Substitutions in a minibinder against bleomycin resistance protein

The target is a bacterial bleomycin resistance protein.

Target sequence: MKLIEVIPCLRIFDEQKAREFYIEFLEFTVDWEHKFEDDFPIYMQIAKGDCHLHLTEHHGDGCPGSSLIIDMKGLEAYQQTLLSKEYKYARPGFEKTEWGTLEMAISDPFGNRLTFSERLQ

Starting binder sequence: MIEEIKRELQELIAKAEYYGINSEEVERNPENVKRDIKEQTRLYFEIQGKVAELAAKGELSREEYKELKDLLKETAYAITMGEDSLWDVLSQ

The two are predicted to dock like this:
């Protein structure tokens, strides 16, 4: 038996605001999405590199306020890219932690917190 | 202005929590509840935008910003409680 991957599922409650943040600002791509009908809750898988997330409007899948740590390489370059976009609701900076990582914490519009982390080695 | 934002968020929390814990009201008129939740969501993002503008202008201390962010997070949670109650009723 081998566990392979964790795919976090984040609660959202406005599709347009989620796309503005995750797709347009953070530059994730949509792998697939599902709605039973217009006006119904959306469920999406998004990706950037090997990182996959689910975004859900469905009741019972979770609540806002989740917190993720996302390991990555190239955090400083990514932070510069995000800063240059001038996204209205976030101007992310980064900091060096006591345990030897570079971290950039960003809150999405729904109260979910994404901490991008790179080991400095 | 910060005190007014706090009051607006506290009022939103209370209204949204009401639907989350009062299933009989949701069952009685789910269309009205759905409409109210859409307005709550609109107001939430409007207030979030005001907080972002104040932060961008440097008009919030670190402590004030954290307090408003915490209220925004609590408001988002309350809204989803109301949404959960609504869709439980609509999916029956």
């Amino acid at each position: 038996m081998k566990l392979i991957e964790v795919i976090p599922c984040l609660r959202i409650f406005d599709e347009q605001k989620a796309r503005e943040f995750y797709i347009e600002f953070l530059e994730f791509t949509v792998d697939w999405e599902h709605k039973f009908e217009d006006d119904f809750p959306i469920y999406m898988q998004i990706a950037k590199g090997d990182c996959h997330l689910h975004l859900t409007e469905h009741h019972g899948d979770g609540c806002p306020g989740s917190s993720l740590i996302i390991d990555m390489k190239g955090l400083e370059a990514y932070q510069q890219t995000l800063l240059s976009k001038e996204y209205k609701y976030a101007r992310p900076g980064f900091e060096k932690t006591e345990w030897g990582t570079l971290e950039m914490a960003i809150s999405d519009p729904f109260g979910n917190r994404l901490t991008f982390s790179e080991r400095l080695q | 202005m910060i005190e007014e934002i706090k009051r607006e968020l506290q009022e939103l929390i209370a209204k949204a929590e009401y639907y989350g814990i009062n299933s009989e009201e949701v069952e009685r008129n789910p269309e009205n509840v759905k409409r109210d939740i859409k307005e709550q969501t609109r107001l939430y993002f409007e207030i979030q935008g005001k907080v972002a503008e104040l932060a961008a202008k440097g008009e919030l201390s670190r402590e004030e910003y954290k307090e408003l962010k915490d209220l925004l997070k609590e408001t988002a949670y309350a809204i989803t409680m109301g949404e959960d109650s609504l869709w439980d009723v609509l999916s029956q």

All structures here are computer models, and every effect on binding is predicted from them rather than measured.

Step 1 changes binder Ala52 to Val and Asp88 to Glu. For this pair, predicted binding is far lower than for the starting design, which remains the parent. In the parent, Ala52 on helix 3 rests against target Tyr89, and Asp88 on helix 4 hydrogen bonds to target His59. The variant cannot be placed reliably on the target. Both new side chains are larger, so crowding at either site is possible.

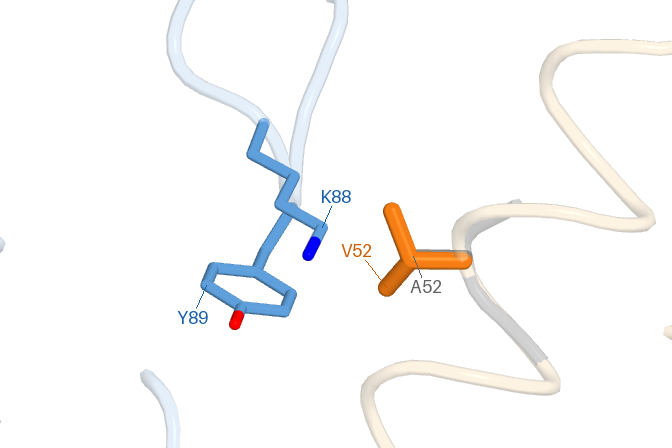
Ala52 to Val, overlaid on the parent's pose, with the old side chain gray, the new one orange, and target Lys88 and Tyr89 blue. In every panel, a dashed line is a polar contact in that particular model; the text goes by what most predictions agree on, which may be fewer bonds.

In step 2, if the binder takes Thr41 to Lys and Gly49 to Asp, both on helix 3, it is predicted to bind far more strongly. Lys41 lies against target Phe13, as the threonine does. Gly49 only grazes target Tyr89, whereas Asp49 contacts that ring, hydrogen bonds to the residue and forms a salt bridge with target Lys88. A carboxylate suits these two donors and may explain the gain, although neither substitution is tested alone. This variant becomes the parent.

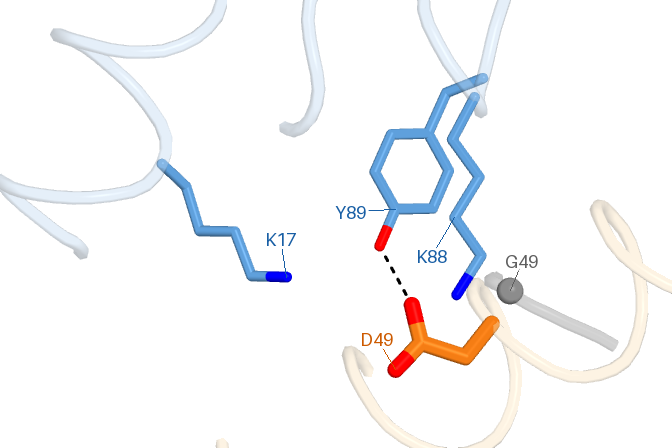
Gly49 to Asp, with target Lys17, Lys88 and Tyr89.

Step 3 tries binder Phe45 to Gln on helix 3 and Glu83 to Asp on helix 4. The thing to know about this pair is that it greatly weakens the predicted interaction. Phe45 nestles among target Phe13, Asp14, Lys17 and Phe110. Gln45 hydrogen bonds to Asp14 and still meets Lys17 but leaves both aromatic rings. Asp83 keeps the salt bridge to target Arg11, so lost aromatic packing is the likelier cause. The parent stays.

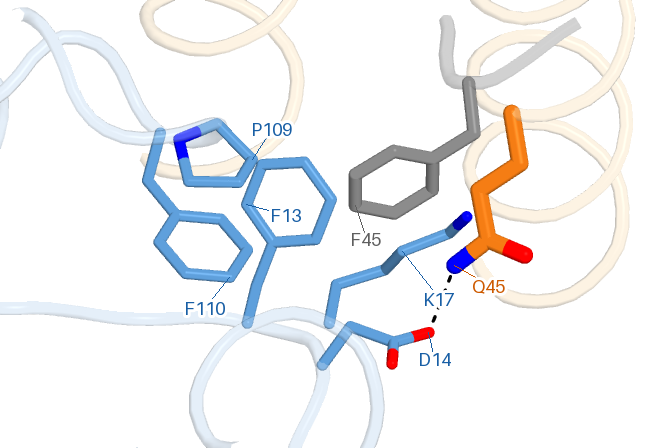
Phe45 to Gln, with target Phe13, Asp14, Lys17 and Phe110.

Step 4 combines binder Lys73 to Ala with Glu83 to Asp. For these helix 4 substitutions, computed binding is lower, and neither is kept. Ala73 removes a positive charge near target Arg113, which should ease repulsion. However, the shorter Asp83 scarcely reaches target Arg11 in this model, and binder Thr80 loses contact with target Phe13. These losses may outweigh the relief.

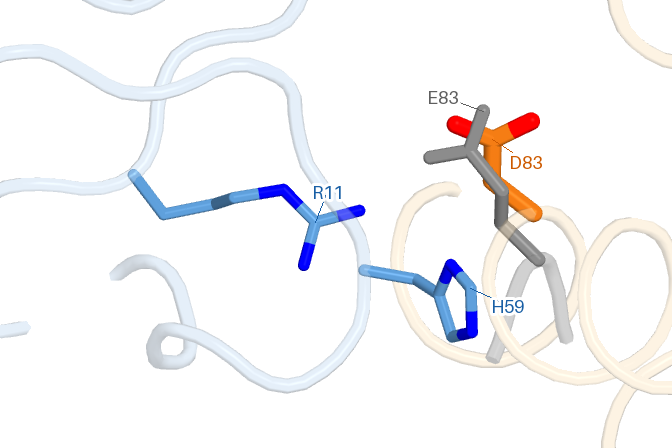
Glu83 to Asp, with target Arg11 and His59.

In step 5, with Gln48 to Asn and Asp49 to Leu on helix 3, the binder is expected to bind less strongly. Gln48 hydrogen bonds to the backbone of target Pro109, while the shorter Asn48 sits against target Tyr89 instead. Leu49 touches target Lys88 but can make neither the salt bridge nor the hydrogen bond of the aspartate. Simple contact appears to be a poor substitute for polar bonds along these loops. The parent is unchanged.

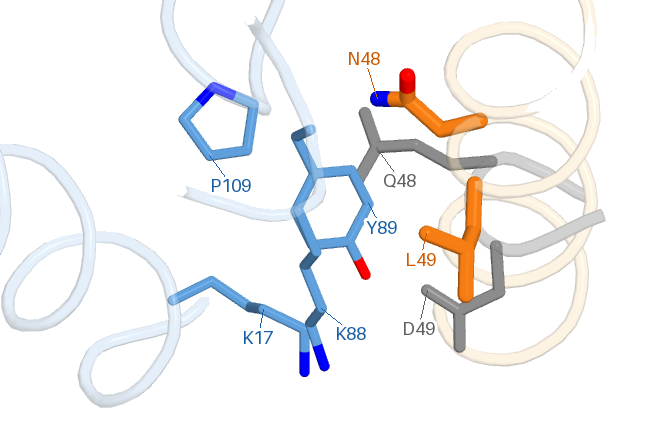
Gln48 to Asn and Asp49 to Leu, with target Lys88, Tyr89 and Pro109.

Step 6 makes binder Gln48 to Phe and Glu53 to Tyr, which together weaken the modelled interaction. Phe48 spreads over target Tyr89, Asp108 and Pro109, but its ring cannot supply the backbone hydrogen bond. Next to it, binder Asp49 loses its hold on target Tyr89. Further along helix 3, Glu53 only brushes target Lys88, and Tyr53 finds no lasting partner. The added bulk does not seem to repay the lost bonds, and both substitutions are dropped.

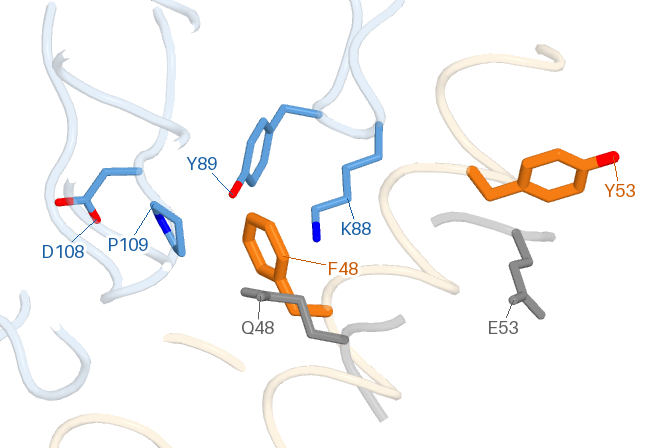
Gln48 to Phe and Glu53 to Tyr, with target Lys88, Tyr89, Asp108 and Pro109.

Step 7 changes binder Lys41 to Phe and Phe45 to Leu. For this pair, predicted binding is lower, so the parent stands. Position 41 still meets target Phe13, but Leu45 loses that ring while keeping target Asp14, Lys17 and Phe110. Binder Tyr44 and Gln48 both lose their hydrogen bonds to the backbone of target Pro109. Binder Asp49 moves its salt bridge from target Lys88 to Lys17, and binder Glu53 takes over Lys88. Together, these changes suggest that helix 3 settles into a less favorable position.

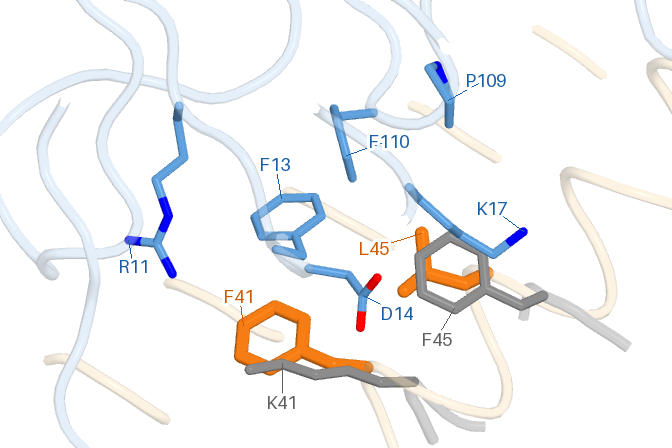
Lys41 to Phe and Phe45 to Leu, with target Phe13, Asp14, Lys17, Pro109 and Phe110.

Step 8 introduces binder Lys69 to Leu and Ala76 to Val on helix 4. Their predicted effect is to weaken the interaction sharply. Position 69 has no persistent contact in either form. Ala76 fits against target Phe13 and Pro64, while Val76 meets target Phe13 and Phe110. Elsewhere, binder Asp49 loses its salt bridge to target Lys88, and binder Thr80 leaves target Arg11. A branched side chain may be too bulky for so close an approach. Neither substitution is carried forward.

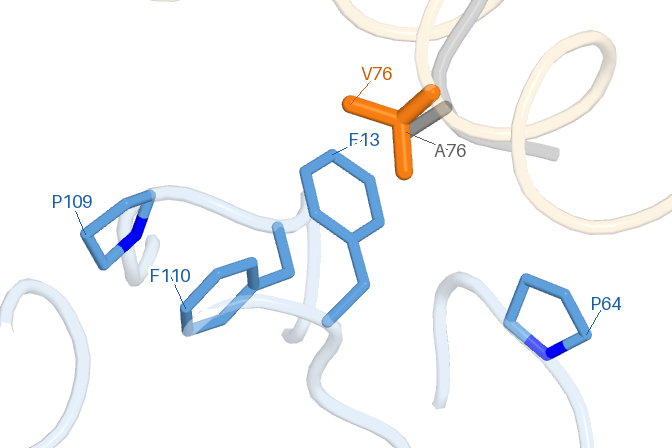
Ala76 to Val, with target Phe13, Pro64, Pro109 and Phe110.

In step 9, if the binder takes Gln48 to Glu and Asp49 to Asn, it is predicted to bind far less strongly. The amide and the acid trade places with little change in size. Charged Glu48 cannot donate a hydrogen bond to the backbone of target Pro109 and lies against target Tyr89. Neutral Asn49 holds target Lys88 with a hydrogen bond in place of the salt bridge, and binder Glu83 loses its bridge to target Arg11. The placement of donor and charge therefore seems to matter. The parent is retained.

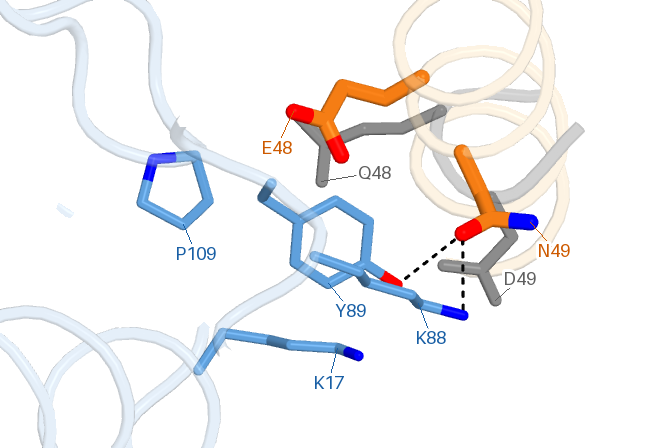
Gln48 to Glu and Asp49 to Asn, with target Lys88, Tyr89 and Pro109.

Step 10 pairs binder Ala52 to Arg with Trp87 to Gln. For this variant, computed binding is lower, and it is set aside. Arg52 keeps the alanine's contact with target Tyr89. On helix 4, Trp87 leans on target His59, and Gln87 keeps that contact while adding hydrogen bonds to the histidine and to the target backbone at Glu57 and His59. The contacts do not explain the decline, though exposed hydrogen bonds may be worth less than a large ring's surface.

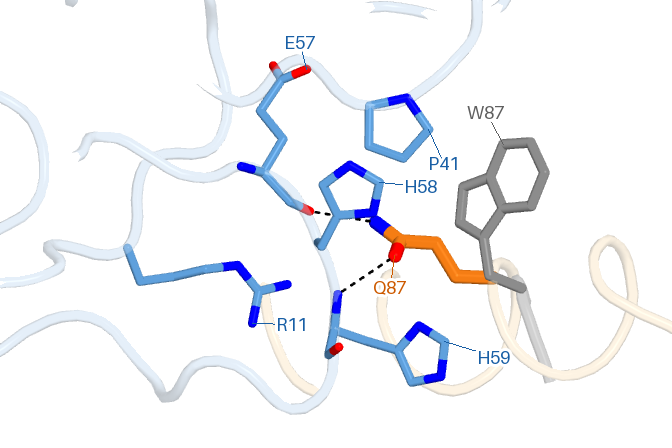
Trp87 to Gln, with the parent overlaid on the new pose beside target Pro41, Glu57 and His59.

Step 11 makes binder Ile2 to Val and Glu83 to Arg. The thing to know about this pair is that it strengthens the predicted interaction. Position 2, on helix 1, makes no lasting target contact either way. Glu83 pairs with target Arg11, whereas Arg83 pairs with target Glu57 and lies against target Phe13. Binder Lys41 also gains a salt bridge to target Asp14 and a hydrogen bond to the Phe13 backbone, while binder Thr80 leaves target Arg11 and Phe13. Arginine's ability to reach both an acid and a ring plausibly helps, though it is not tested alone. Both substitutions enter the parent.

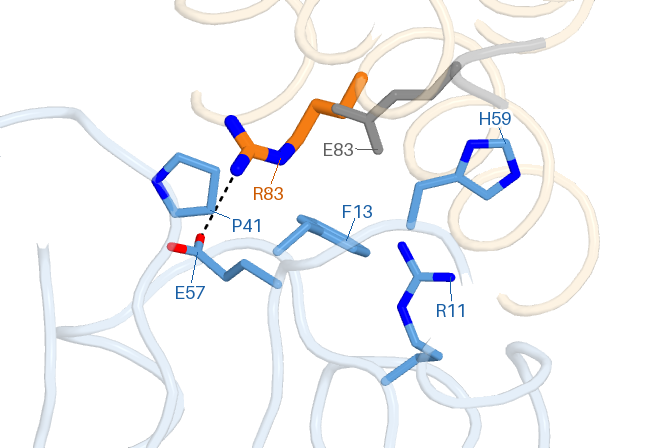
Glu83 to Arg, with target Arg11, Phe13 and Glu57.

In step 12, with Phe45 to Ser and Ala76 to Ile, the binder is expected to bind far less strongly than the new parent. Both original residues touch target Phe13 and Phe110. The variant has no dependable docked arrangement, so its contacts are unknown. Serine may leave a gap at this aromatic patch, and isoleucine may crowd it. Both are discarded.

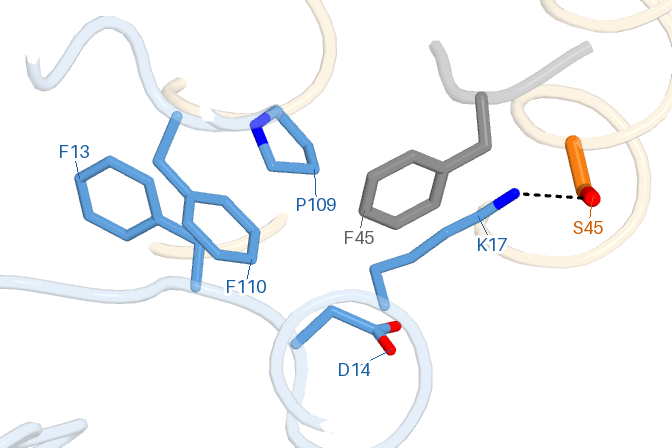
Phe45 to Ser, with target Phe13, Asp14, Lys17 and Phe110.

Step 13 tries binder Tyr44 to Met and Asp88 to Glu. For these substitutions, predicted binding is far lower, and the parent stays. Tyr44 on helix 3 contacts target Phe13 and hydrogen bonds to the backbone of target Pro109, a double role that methionine cannot fill. Lengthening Asp88 could also disturb its bond to target His59. The model gives no trustworthy placement, and either change could be responsible.

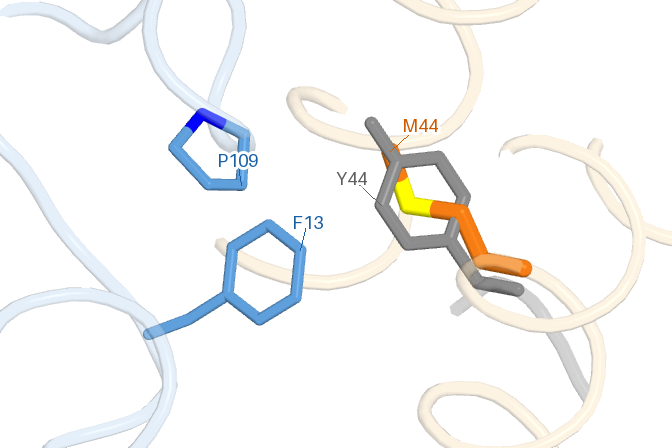
Tyr44 to Met, with target Phe13 and Pro109.

Step 14 makes binder Tyr44 to Glu and Lys69 to Ile, which greatly weaken the modelled interaction. The variant's position on the target is uncertain. In the parent, Lys69 only skims target Ser107, so suspicion falls more on Glu44, which would replace a ring with a charge beside target Phe13 and remove the donor to target Pro109. Neither substitution is kept.

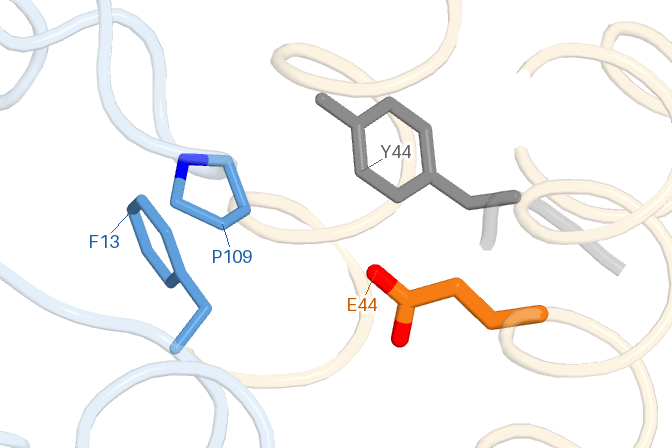
Tyr44 to Glu, with target Phe13 and Pro109.

In step 15, if the binder takes Phe45 to Tyr and Asp84 to Thr, it is predicted to bind far less strongly. No convincing complex emerges, so only the parent offers clues. Tyrosine adds a hydroxyl that may not fit where Phe45 meets target Phe13 and Phe110. On helix 4, Asp84 touches target His59 and forms a salt bridge with target Arg11, which threonine cannot preserve. The parent is unchanged.

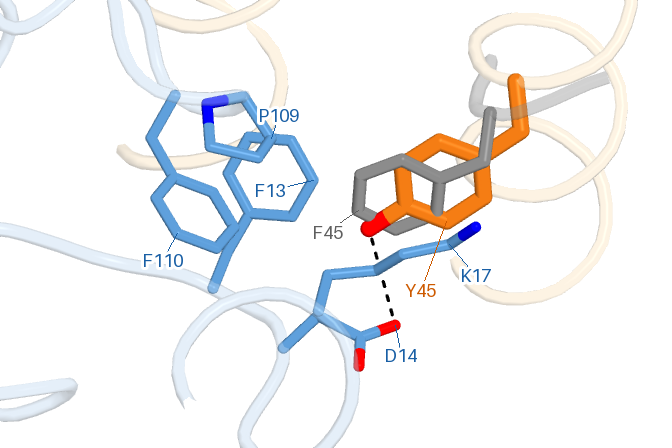
Phe45 to Tyr, with target Phe13, Asp14, Lys17 and Phe110.

Step 16 changes binder Ile37 to Val and Ala76 to Met. For this pair, computed binding is far lower, and both are dropped. Position 37 on helix 3 has no consistent target partner before or after. Met76 keeps the alanine's contact with target Phe13 but loses target Phe110. Binder Tyr44 loses its hydrogen bond to target Pro109, binder Gln48 its packing there, and binder Thr80 its contact with target Pro64. The longer side chain may wedge the surfaces apart.

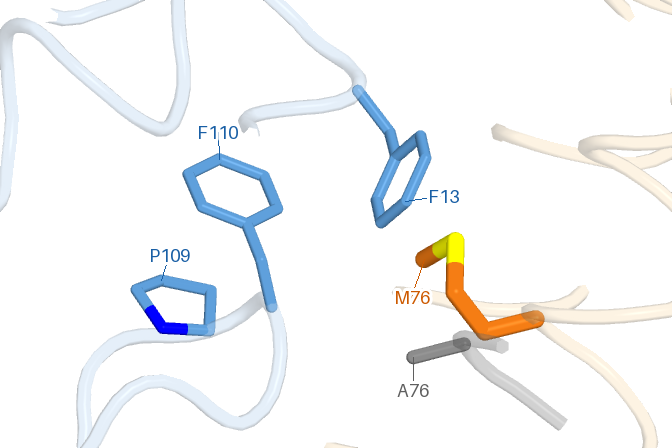
Ala76 to Met, with target Phe13, Pro109 and Phe110.

The best design is the parent from step 11, carrying Ile2 to Val, Thr41 to Lys, Gly49 to Asp and Glu83 to Arg. Its interface is modelled with confidence, and its predicted binding is far stronger than that of the starting design.

Final binder sequence: MVEEIKRELQELIAKAEYYGINSEEVERNPENVKRDIKEQKRLYFEIQDKVAELAAKGELSREEYKELKDLLKETAYAITMGRDSLWDVLSQ

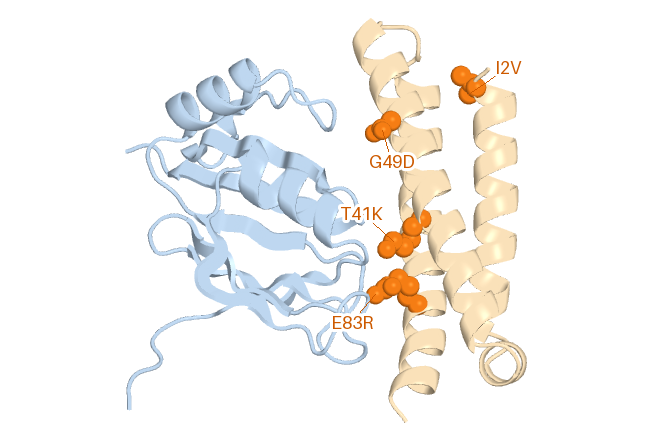
The whole final complex, with the target pale blue, the binder pale orange, and side chains that differ from the start as orange spheres.

The predictions favor a binder whose helices 3 and 4 enclose target Phe13, using the rings of binder Tyr44 and Phe45, the nonpolar Ile79 and a small Ala76. Beside this patch, they favor hydrogen bond donors at binder Tyr44 and Gln48 that reach the backbone of target Pro109. Around it, they favor matched charges, with binder Lys41, Asp49, Arg83 and Asp84 facing target Asp14, Lys88, Glu57 and Arg11, respectively. Binder Trp87 covers the target loop from Asp39 to Pro41, and binder Asp88 bonds to target His59.

Because the substitutions come in pairs, the preference at any one position is an inference. With that limit, the predictions argue against enlarging binder Ala52 or Ala76, replacing the rings at 44, 45 or 87, giving up the glutamine at 48, neutralizing the acids at 49 or 84, and lengthening Asp88.